Reading side-chain substitutions in an antibody against acyl carrier protein

Acyl carrier protein presents a small, largely helical surface on which acidic side chains lie beside exposed hydrophobic ones. The chemical problem for an antibody is to cover such a surface when every charged group it buries must give up some of its water.

The target sequence: MDERFLKVTAIISEQLDVDIEKITLETSLIDDLEADSLDVVELIMAFEDEFGTKIDETALENIQTVDDIINAIS

The starting antibody Fv: VH: QVQLVQSGAEVKKPGASVKVSCKASGYNFTEHFIHWVRQAPGQGLEWMGRIMTVIGSTKYAPRLQDRVTMTRDTSTSTVYMELSSLRSEDTAVYYCARRSQDNKIYWGQGTTVTVSS VL: DVVMTQSPLSLPVTLGQPASISCKSSQSLLPKYGITLLNWFQQRPGQSPRRLIYWVSNRVSGVPDRFSGSGSGTDFTLKISRVEAEDVGVYYCMQELQLPYTFGQGTRLEIK

A model of the two together, with the target as the first chain:
């Protein structure tokens, strides 16, 4: 069980109020969860805080799915 | 109807521990974090930490991390905050809190913990 | 830790007059991606706190429009355009940029 995936999905569920069981690696923040650009930024800041990493603005533009997030915090 | 109902007031001696409960209802317990915040008499608010209820993962304020433990029981939708090695400065009202989708925060009613010799 | 410092600590105000509360952070809360995670809370006597403002200037649903927030960097302000009796209480700023989240020491608003 990937602890990073569990933490990422918990944060997404908390911030977007979505059913955690419906979130997969392929889930798109914008297309599937209807996050707007400010939602995505708030999520990224929460991930940086949780994992102790920094995600630059260039990487942010390339993030669409949960899998992209997992790769960015690695 | 989202509710957070906390356990009753406690009186403790220095050096003891206290365990405060926060029972959640009216929503899917595993979808939201629970935060704990305390307020000493006549003083400001202090964030203590939070727990991800789905997996039990915690983050604590550094000055409390050696003495605070947060746990949860998903079968009863209850979060617990335990503070050990109590001191008189731990006398406070302890709140659990949860974020809402409309940027409100739901708060428990508060639990008064008094530490006195 | 980011230290949040409020002024004044005690704020007596005449009903119907404006009030202003300052909050300064010990380090810059520079916006990342256009967002600064600075909140304002109100605690009425005998009640749990409630959030008034998020992201510097956004009112939480149900908060009257006489409350407004502004600021950037290290300097933030909460304003009440016309103080009403129900506004009595303690006001806290809080940063969520980094752990641990920290509150200002509070500003007690009282009616003269």
């Amino acid at each position: 069980m990937d602890e990073r995936f569990l933490k990422v999905t918990a944060i997404i569920s908390e911030q977007l109020d979505v059913d955690i069981e419906k979130i997969t690696l392929e889930t798109s923040l914008i297309d599937d969860l209807e996050a707007d650009s400010l939602d995505v930024v708030e999520l990224i800041m929460a991930f940086e805080d949780e994992f102790g990493t920094k995600i630059d603005e260039t990487a942010l533009e390339n993030i669409q799915t949960v899998d992209d997030i997992i790769n960015a915090i690695s | 109807q989202v509710q957070l109902v906390q356990s009753g007031a406690e009186v403790k001696k220095p050096g003891a521990s206290v365990k405060v409960s926060c029972k959640a209802s009216g929503y899917n317990f595993t979808e939201h974090f629970i935060h704990w915040v305390r307020q000493a008499p006549g003083q400001g608010l202090e964030w203590m930490g939070r727990i991800m209820t789905v997996i039990g993962s915690t983050k604590y304020a550094p000055r409390l991390q050696d003495r605070v433990t947060m746990t949860r029981d998903t079968s009863t939708s209850t979060v617990y905050m335990e503070l050990s090695s109590l001191r008189s400065e731990d006398t406070a009202v302890y709140y659990c809190a949860r974020r809402s989708q409309d940027n409100k925060i739901y708060w428990g009613q508060g639990t008064t913990v008094t530490v006195s010799s | 830790d980011v230290v949040m410092t409020q002024s004044p600590l005690s704020l007596p105000v005449t009903l119907g007059q404006p009030a202003s509360i300052s909050c300064k952070s010990s380090q810059s809360l520079l916006p990342k991606y256009g967002i600064t995670l600075l909140n304002w809370f109100q605690q009425r006597p005998g009640q749990s706190p409630r959030r008034l403002i998020y992201w510097v200037s956004n009112r939480v649903s149900g908060v009257p429009d006489r409350f407004s927030g502004s600021g950037s960097g290290t300097d933030f302000t909460l304003k009440i355009s016309r103080v009403e009796a129900e506004d009595v209480g303690v006001y806290y700023c809080m940063q969520e940029l980094q752990l641990p989240y920290t509150f200002g020491q509070g500003t007690r608003l009282e009616i003269k």

All structures here were computed rather than measured, so every effect on binding should be read as a prediction. Antibody residues are marked HC (heavy chain) or LC (light chain), and unmarked residues belong to the target. Numbering is sequential along each chain. Each round was compared with the parent sequence, the best design up to that point, and substitutions were carried forward only where stated.

Round 1 changed HC F to L at position 33, in CDR-H1. The phenylalanine had rested against A10, I11 and E14, with a backbone hydrogen bond to E14. The variant ranked lower. It could not be placed reliably on the target, so poorer packing by leucine is only a guess.

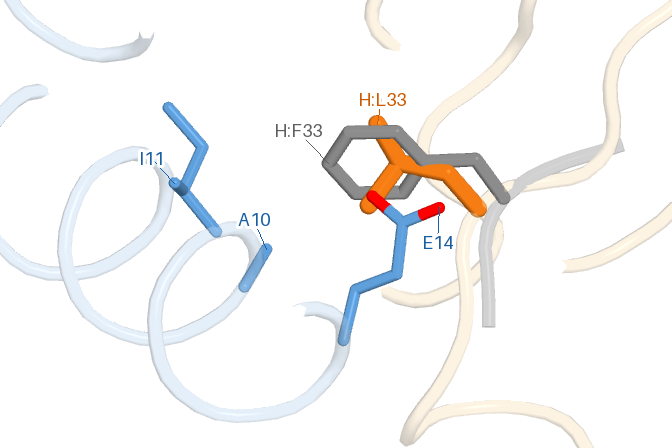
HC F to L at position 33 near A10, I11 and E14, with the old side chain gray, the new one orange and target residues blue. Here and below, any dashes link polar atoms that lie close in one sampled model; only those that persist from model to model count as bonds in the text.

Round 2 changed HC E to S at position 31. The glutamate had hydrogen-bonded to S13 through its backbone, while lying against D19 and near D17. The result was a large predicted gain, and the variant became the parent sequence. Serine kept the S13 bond, touched I20 and bonded to its backbone. Nearby, HC N28 bonded to D19 and HC R98 formed a salt bridge with D17. Removing a negative charge from between two others probably relieved repulsion.

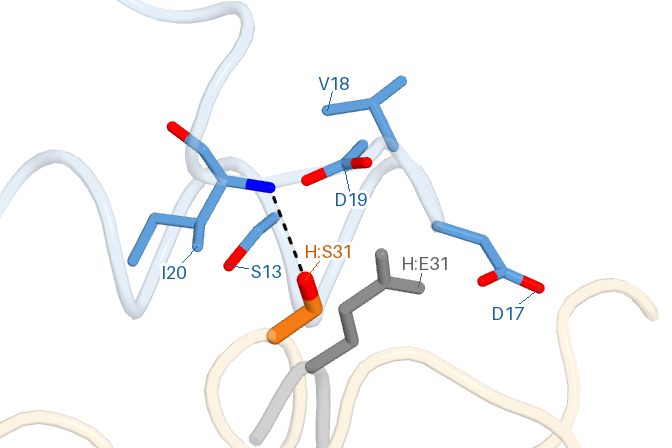
HC E to S at position 31, with S13, D17, D19 and I20.

Round 3 made two CDR-H3 substitutions, HC Q to R at position 101 and HC N to K at position 103. The glutamine had contacted D17, and the asparagine had no consistent partner. The pair was expected to enhance affinity, and both were carried forward. HC R101 stretched along Q15, L16 and D17, bonded to the E34 backbone and formed a salt bridge with D39, while HC K103 paired with E42. Charge complementarity likely helped, though neither substitution was tested alone.

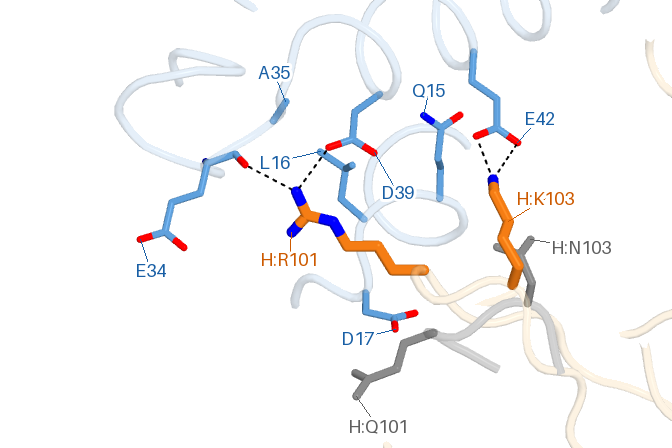
HC Q to R at position 101 and N to K at position 103, with D17, E34, D39 and E42.

Round 4 combined HC S to H at position 31 with HC F to K at position 33. The serine had bonded to S13, E14 and I20, and the ring had covered A10, I11 and E14. This scored far below the parent sequence. Histidine still reached S13 and I20, but lysine kept only the backbone bond to E14, and HC H32 lost its bonds to E14 and D17. Either substitution could have unsettled the loop.

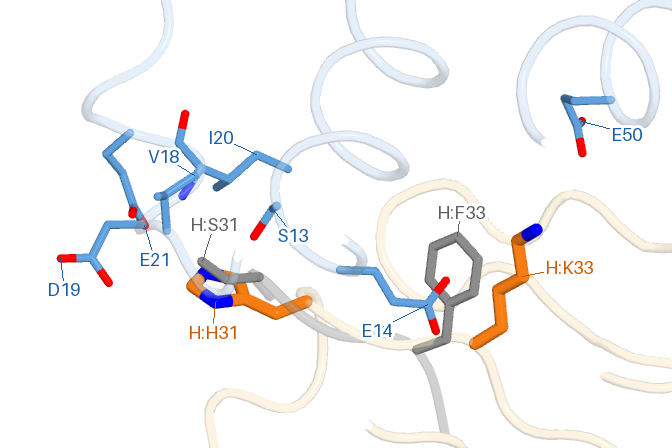
HC S to H at position 31 and F to K at position 33, with S13, E14, D19 and I20.

Round 5 changed HC F to A at position 33, over A10, I11 and E14, and HC R to K at position 101, where arginine had reached E34 and D39. A predicted loss followed. Alanine only grazed E14, while lysine lay along Q15, L16 and D17 without arginine's polar bonds. Both changes may have contributed.

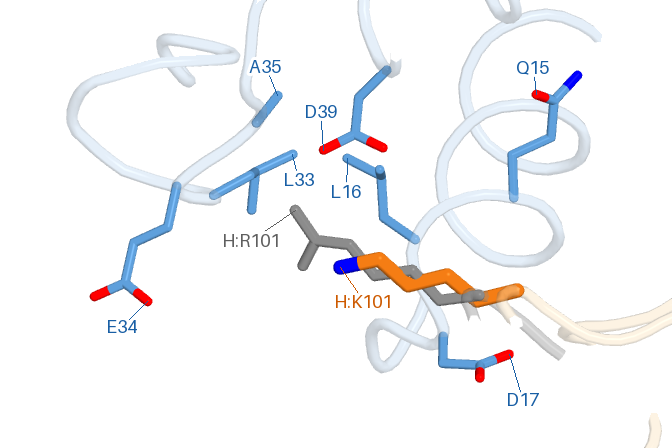
HC R to K at position 101, with Q15, L16, D17, E34 and D39.

Round 6 altered CDR-L1, with LC K to W at position 32 and LC Y to M at position 33. The lysine had touched M45, and the tyrosine had covered V41, I44, M45 and L60 while bonding to E48. The variant was predicted to bind worse. Tryptophan took over that hydrophobic patch and methionine touched V41 and L60, but the E48 bond disappeared. Nonpolar bulk apparently could not replace the original mix of packing and polarity.

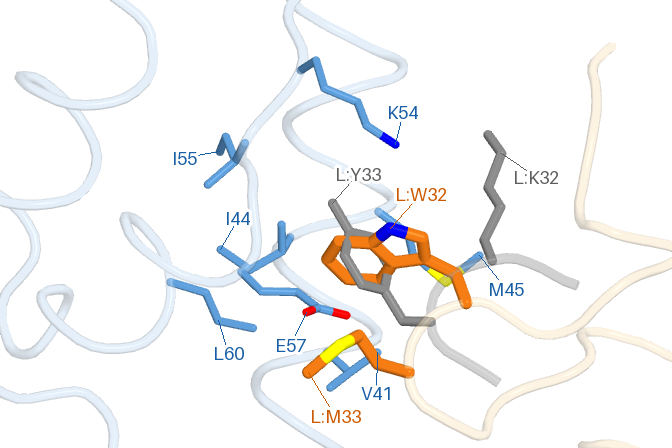
LC K to W at position 32 and Y to M at position 33, with V41, I44, M45 and L60.

Round 7 paired HC M to F at position 52 with HC R to K at position 101. The methionine had sat among K7, I11 and E50, and the arginine had spanned D17, E34 and D39. The design ranked far lower. No dependable arrangement of the complex emerged, so contacts could not explain the drop.

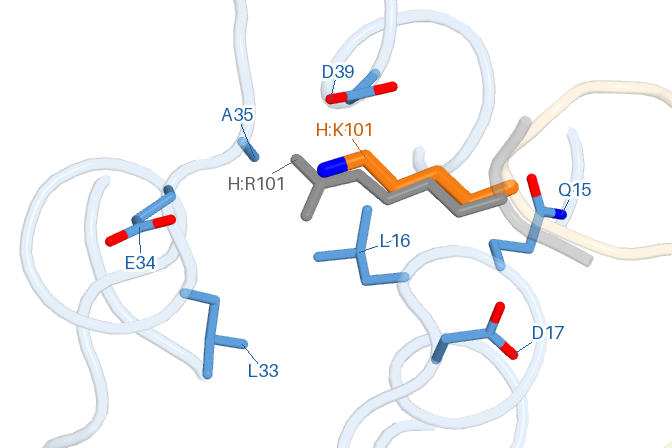
HC R to K at position 101, beside D17, E34 and D39.

Round 8 changed HC F to Y at position 33, over A10, I11 and E14, and HC R to N at position 98, which had been bridged to D17. The predicted loss was large. Tyrosine exchanged the A10 and I11 packing for a hydrogen bond to E50, and asparagine found no lasting partner. The shifted ring and the missing positive charge may both have mattered.

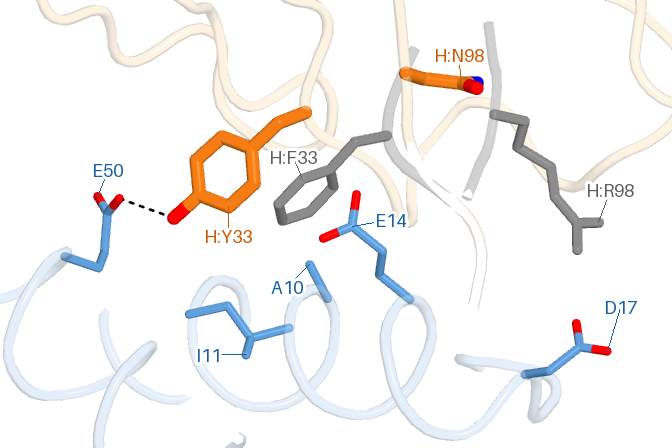
HC F to Y at position 33 and R to N at position 98, with A10, I11, E14, D17 and E50.

Round 9 introduced HC S to D at position 57 and LC K to R at position 32. The serine had just brushed K7, and the lysine had rested on M45. The pair scored above the parent sequence, and both were kept. HC D57 formed a salt bridge with K7, although it lay near E3 and E50, and HC K59 lost its bridge to E50. LC R32 stayed on M45, bonded to its backbone and bridged E48 and D49, despite nearby K54. Together, the new attractions presumably outweighed the repulsions.

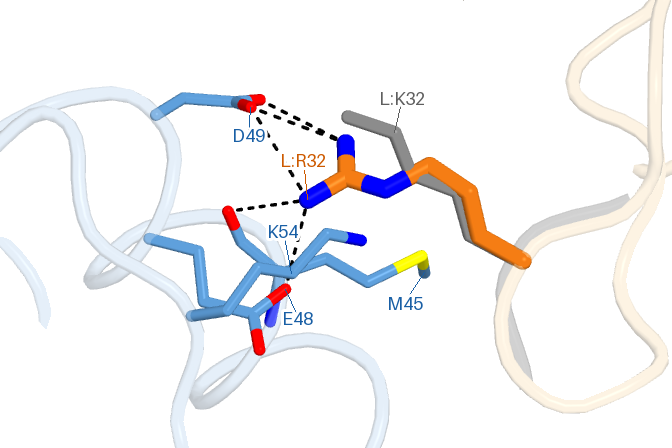
LC K to R at position 32, with M45, E48, D49 and K54.

Round 10 changed HC F to Y at position 33 and LC Y to F at position 33. The HC ring had covered A10, I11 and E14, and the LC ring had bonded to E48 from the patch around M45. The exchange was expected to reduce affinity. HC Y33 no longer touched I11, and LC F33 kept the patch but lost E48. A hydroxyl may be a burden at the first site, an asset at the second, or both.

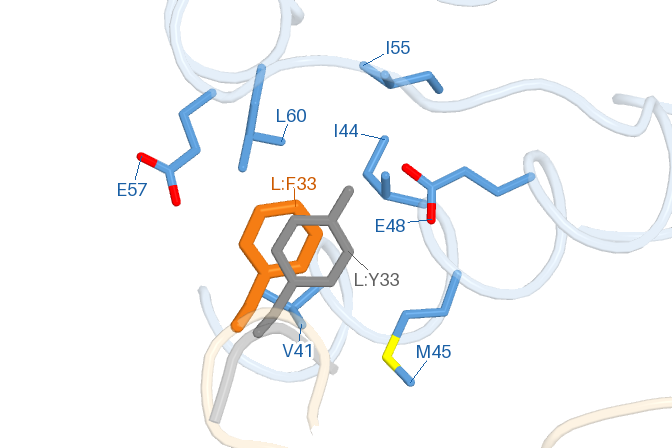
LC Y to F at position 33, with V41, I44, M45, E48 and L60.

Round 11 changed HC H to Y at position 32, where histidine had touched and bonded to E14 and D17. The ranking was about the same. Tyrosine kept both packing contacts and the D17 bond, which apparently sufficed even though HC R98 lost its salt bridge.

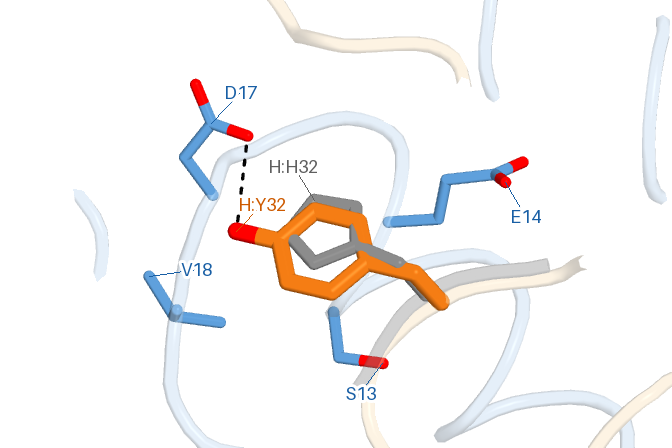
HC H to Y at position 32, with E14 and D17.

Round 12 combined HC S to N at position 100 with HC K to D at position 103. The serine had skimmed D17, and the lysine had paired with E42. This ranked lower. Asparagine remained peripheral, aspartate made no stable contact, and HC R101 let go of D17. The charge reversal was the likelier cause, although HC R99 picked up a bridge to E42.

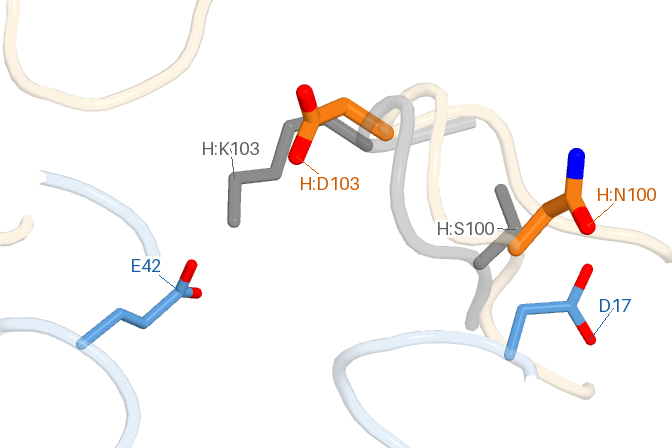
HC S to N at position 100 and K to D at position 103, with D17 and E42.

Round 13 tested HC F to A at position 33 alone, removing the ring that lay on A10, I11 and E14. The variant was predicted to bind worse. The backbone bond to E14 survived, but the packing vanished, as did the bond from HC H32 to E14. The ring itself therefore seemed important, perhaps also in steadying its neighbor.

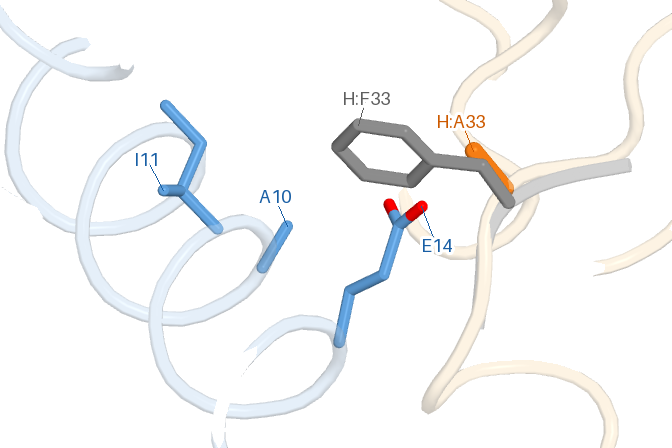
HC F to A at position 33, with A10, I11 and E14.

Round 14 repeated HC F to A at position 33 and added HC T to L at position 30, where threonine had lightly touched I20 and E21. It scored below the parent sequence. Leucine only grazed I20 and alanine kept just its backbone bond, so the missing ring probably accounted for the loss.

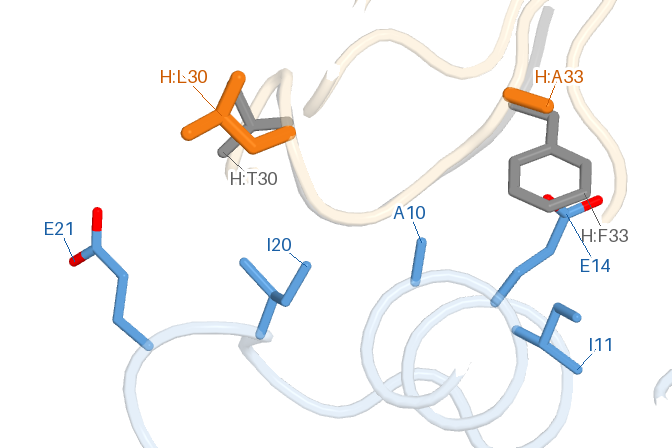
HC F to A at position 33 and T to L at position 30, with A10, I11, E14, I20 and E21.

Round 15 changed HC R to Y at position 99, replacing a salt-bridge partner of E14. Predicted binding was essentially unchanged. Tyrosine hardly reached E14, suggesting that this bridge had contributed little, perhaps because its attraction only just repaid the cost of shedding water.

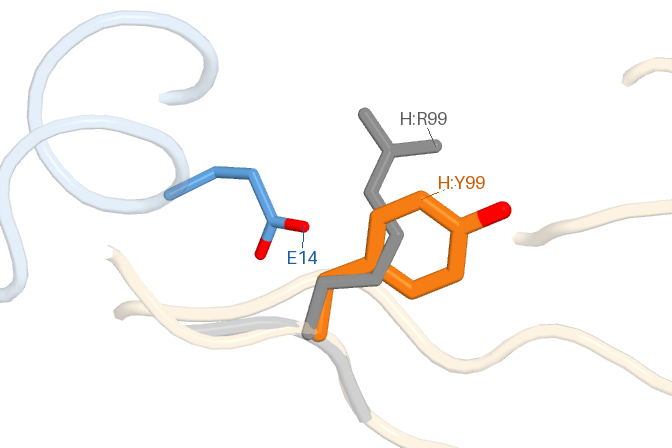
HC R to Y at position 99, with E14.

Round 16 changed HC F to R at position 33, over A10, I11 and E14, and LC Y to F at position 33, which had bonded to E48. A large predicted loss resulted. Arginine bridged E14 and E50 but left A10 and I11, and neighboring CDR-H1 hydrogen bonds broke. LC F33 kept its hydrophobic contacts without the E48 bond. The added salt bridges seemingly could not make up for these losses.

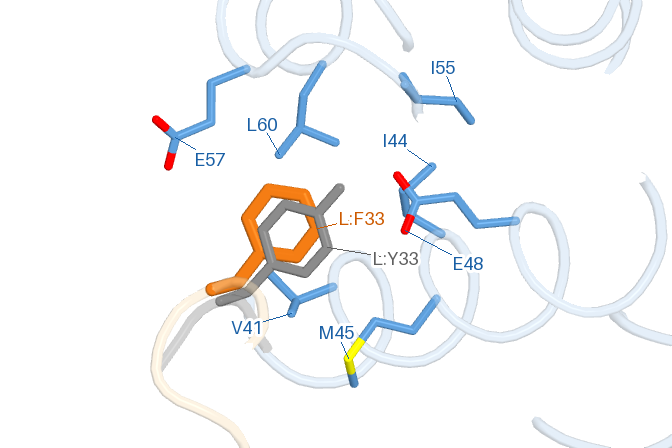
LC Y to F at position 33, beside V41, I44, M45, E48, E57 and L60.

Round 17 changed LC R to L at position 32, where arginine had engaged M45, E48 and D49. The substitution was expected to reduce affinity. Leucine still lay against M45 but made no salt bridges or hydrogen bond, which suggested that arginine's charged tip mattered here.

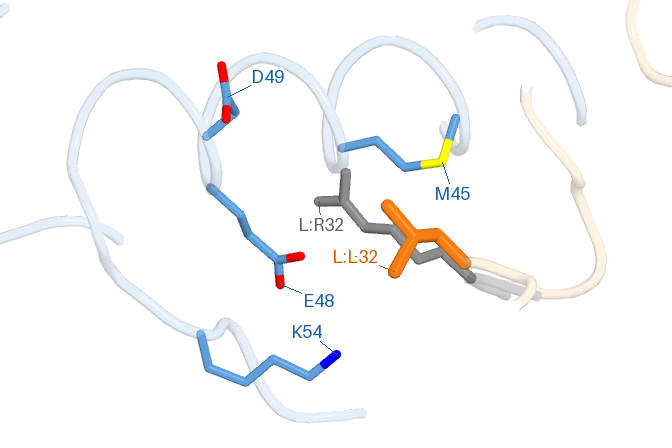
LC R to L at position 32, with M45, E48, D49 and K54.

Round 18 tested HC T to L at position 30 alone, at the fringe of I20 and E21. It scored about level with the parent sequence. Leucine made only glancing contact with I20, supporting the inference that the loss in round 14 came from removing HC F33.

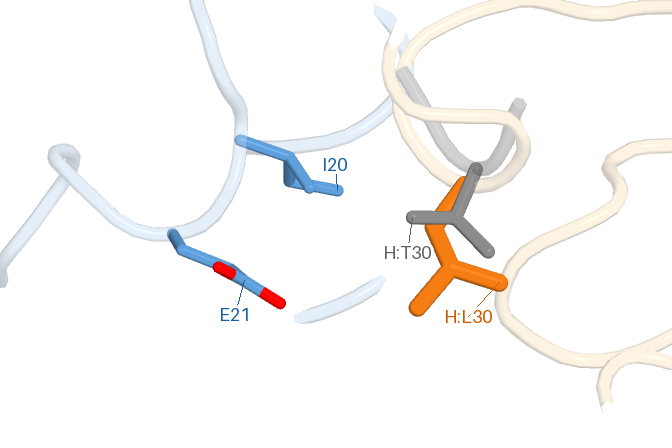
HC T to L at position 30, with I20 and E21.

The best design was the one from round 9, which ranked far higher than the start and had a confidently modeled interface. In the HC it carried E to S at position 31, S to D at position 57, Q to R at position 101 and N to K at position 103. In the LC it carried K to R at position 32.

Its sequence: VH: QVQLVQSGAEVKKPGASVKVSCKASGYNFTSHFIHWVRQAPGQGLEWMGRIMTVIGDTKYAPRLQDRVTMTRDTSTSTVYMELSSLRSEDTAVYYCARRSRDKKIYWGQGTTVTVSS VL: DVVMTQSPLSLPVTLGQPASISCKSSQSLLPRYGITLLNWFQQRPGQSPRRLIYWVSNRVSGVPDRFSGSGSGTDFTLKISRVEAEDVGVYYCMQELQLPYTFGQGTRLEIK

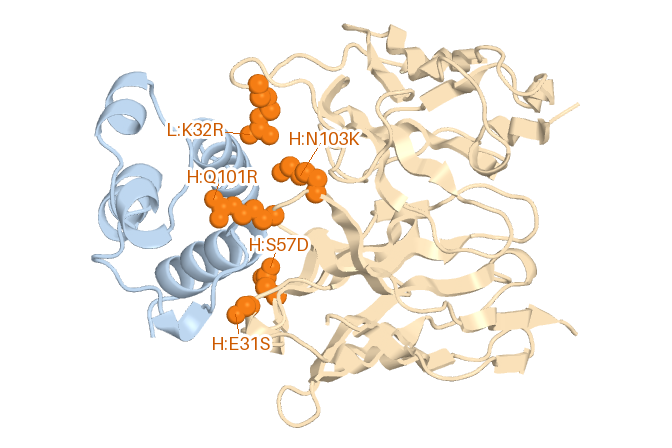
The whole final complex, with the target pale blue, the antibody pale orange and side chains that differ from the start as orange spheres.

Against this target, the predictions favored two hydrophobic anchors bordered by well-placed positive charges. One anchor was HC F33 on A10, I11 and E14, flanked by nonpolar HC M52, HC V54 and HC I55. Every variant lacking that phenylalanine ranked lower. The other was LC Y33 on V41, I44, M45 and L60, with a hydrogen bond to E48, though it was only ever replaced alongside another residue.

Around the anchors, the favored design placed HC R101 at D39, HC K103 at E42 and LC R32 at E48 and D49, with a small, neutral serine at HC position 31. An acid was accommodated at HC position 57, where K7 offered a partner, and HC positions 30, 32 and 99 tolerated the replacements tried. The predictions argued against acids facing the target's acids, and against giving up an aromatic anchor for a charge, even one that formed salt bridges.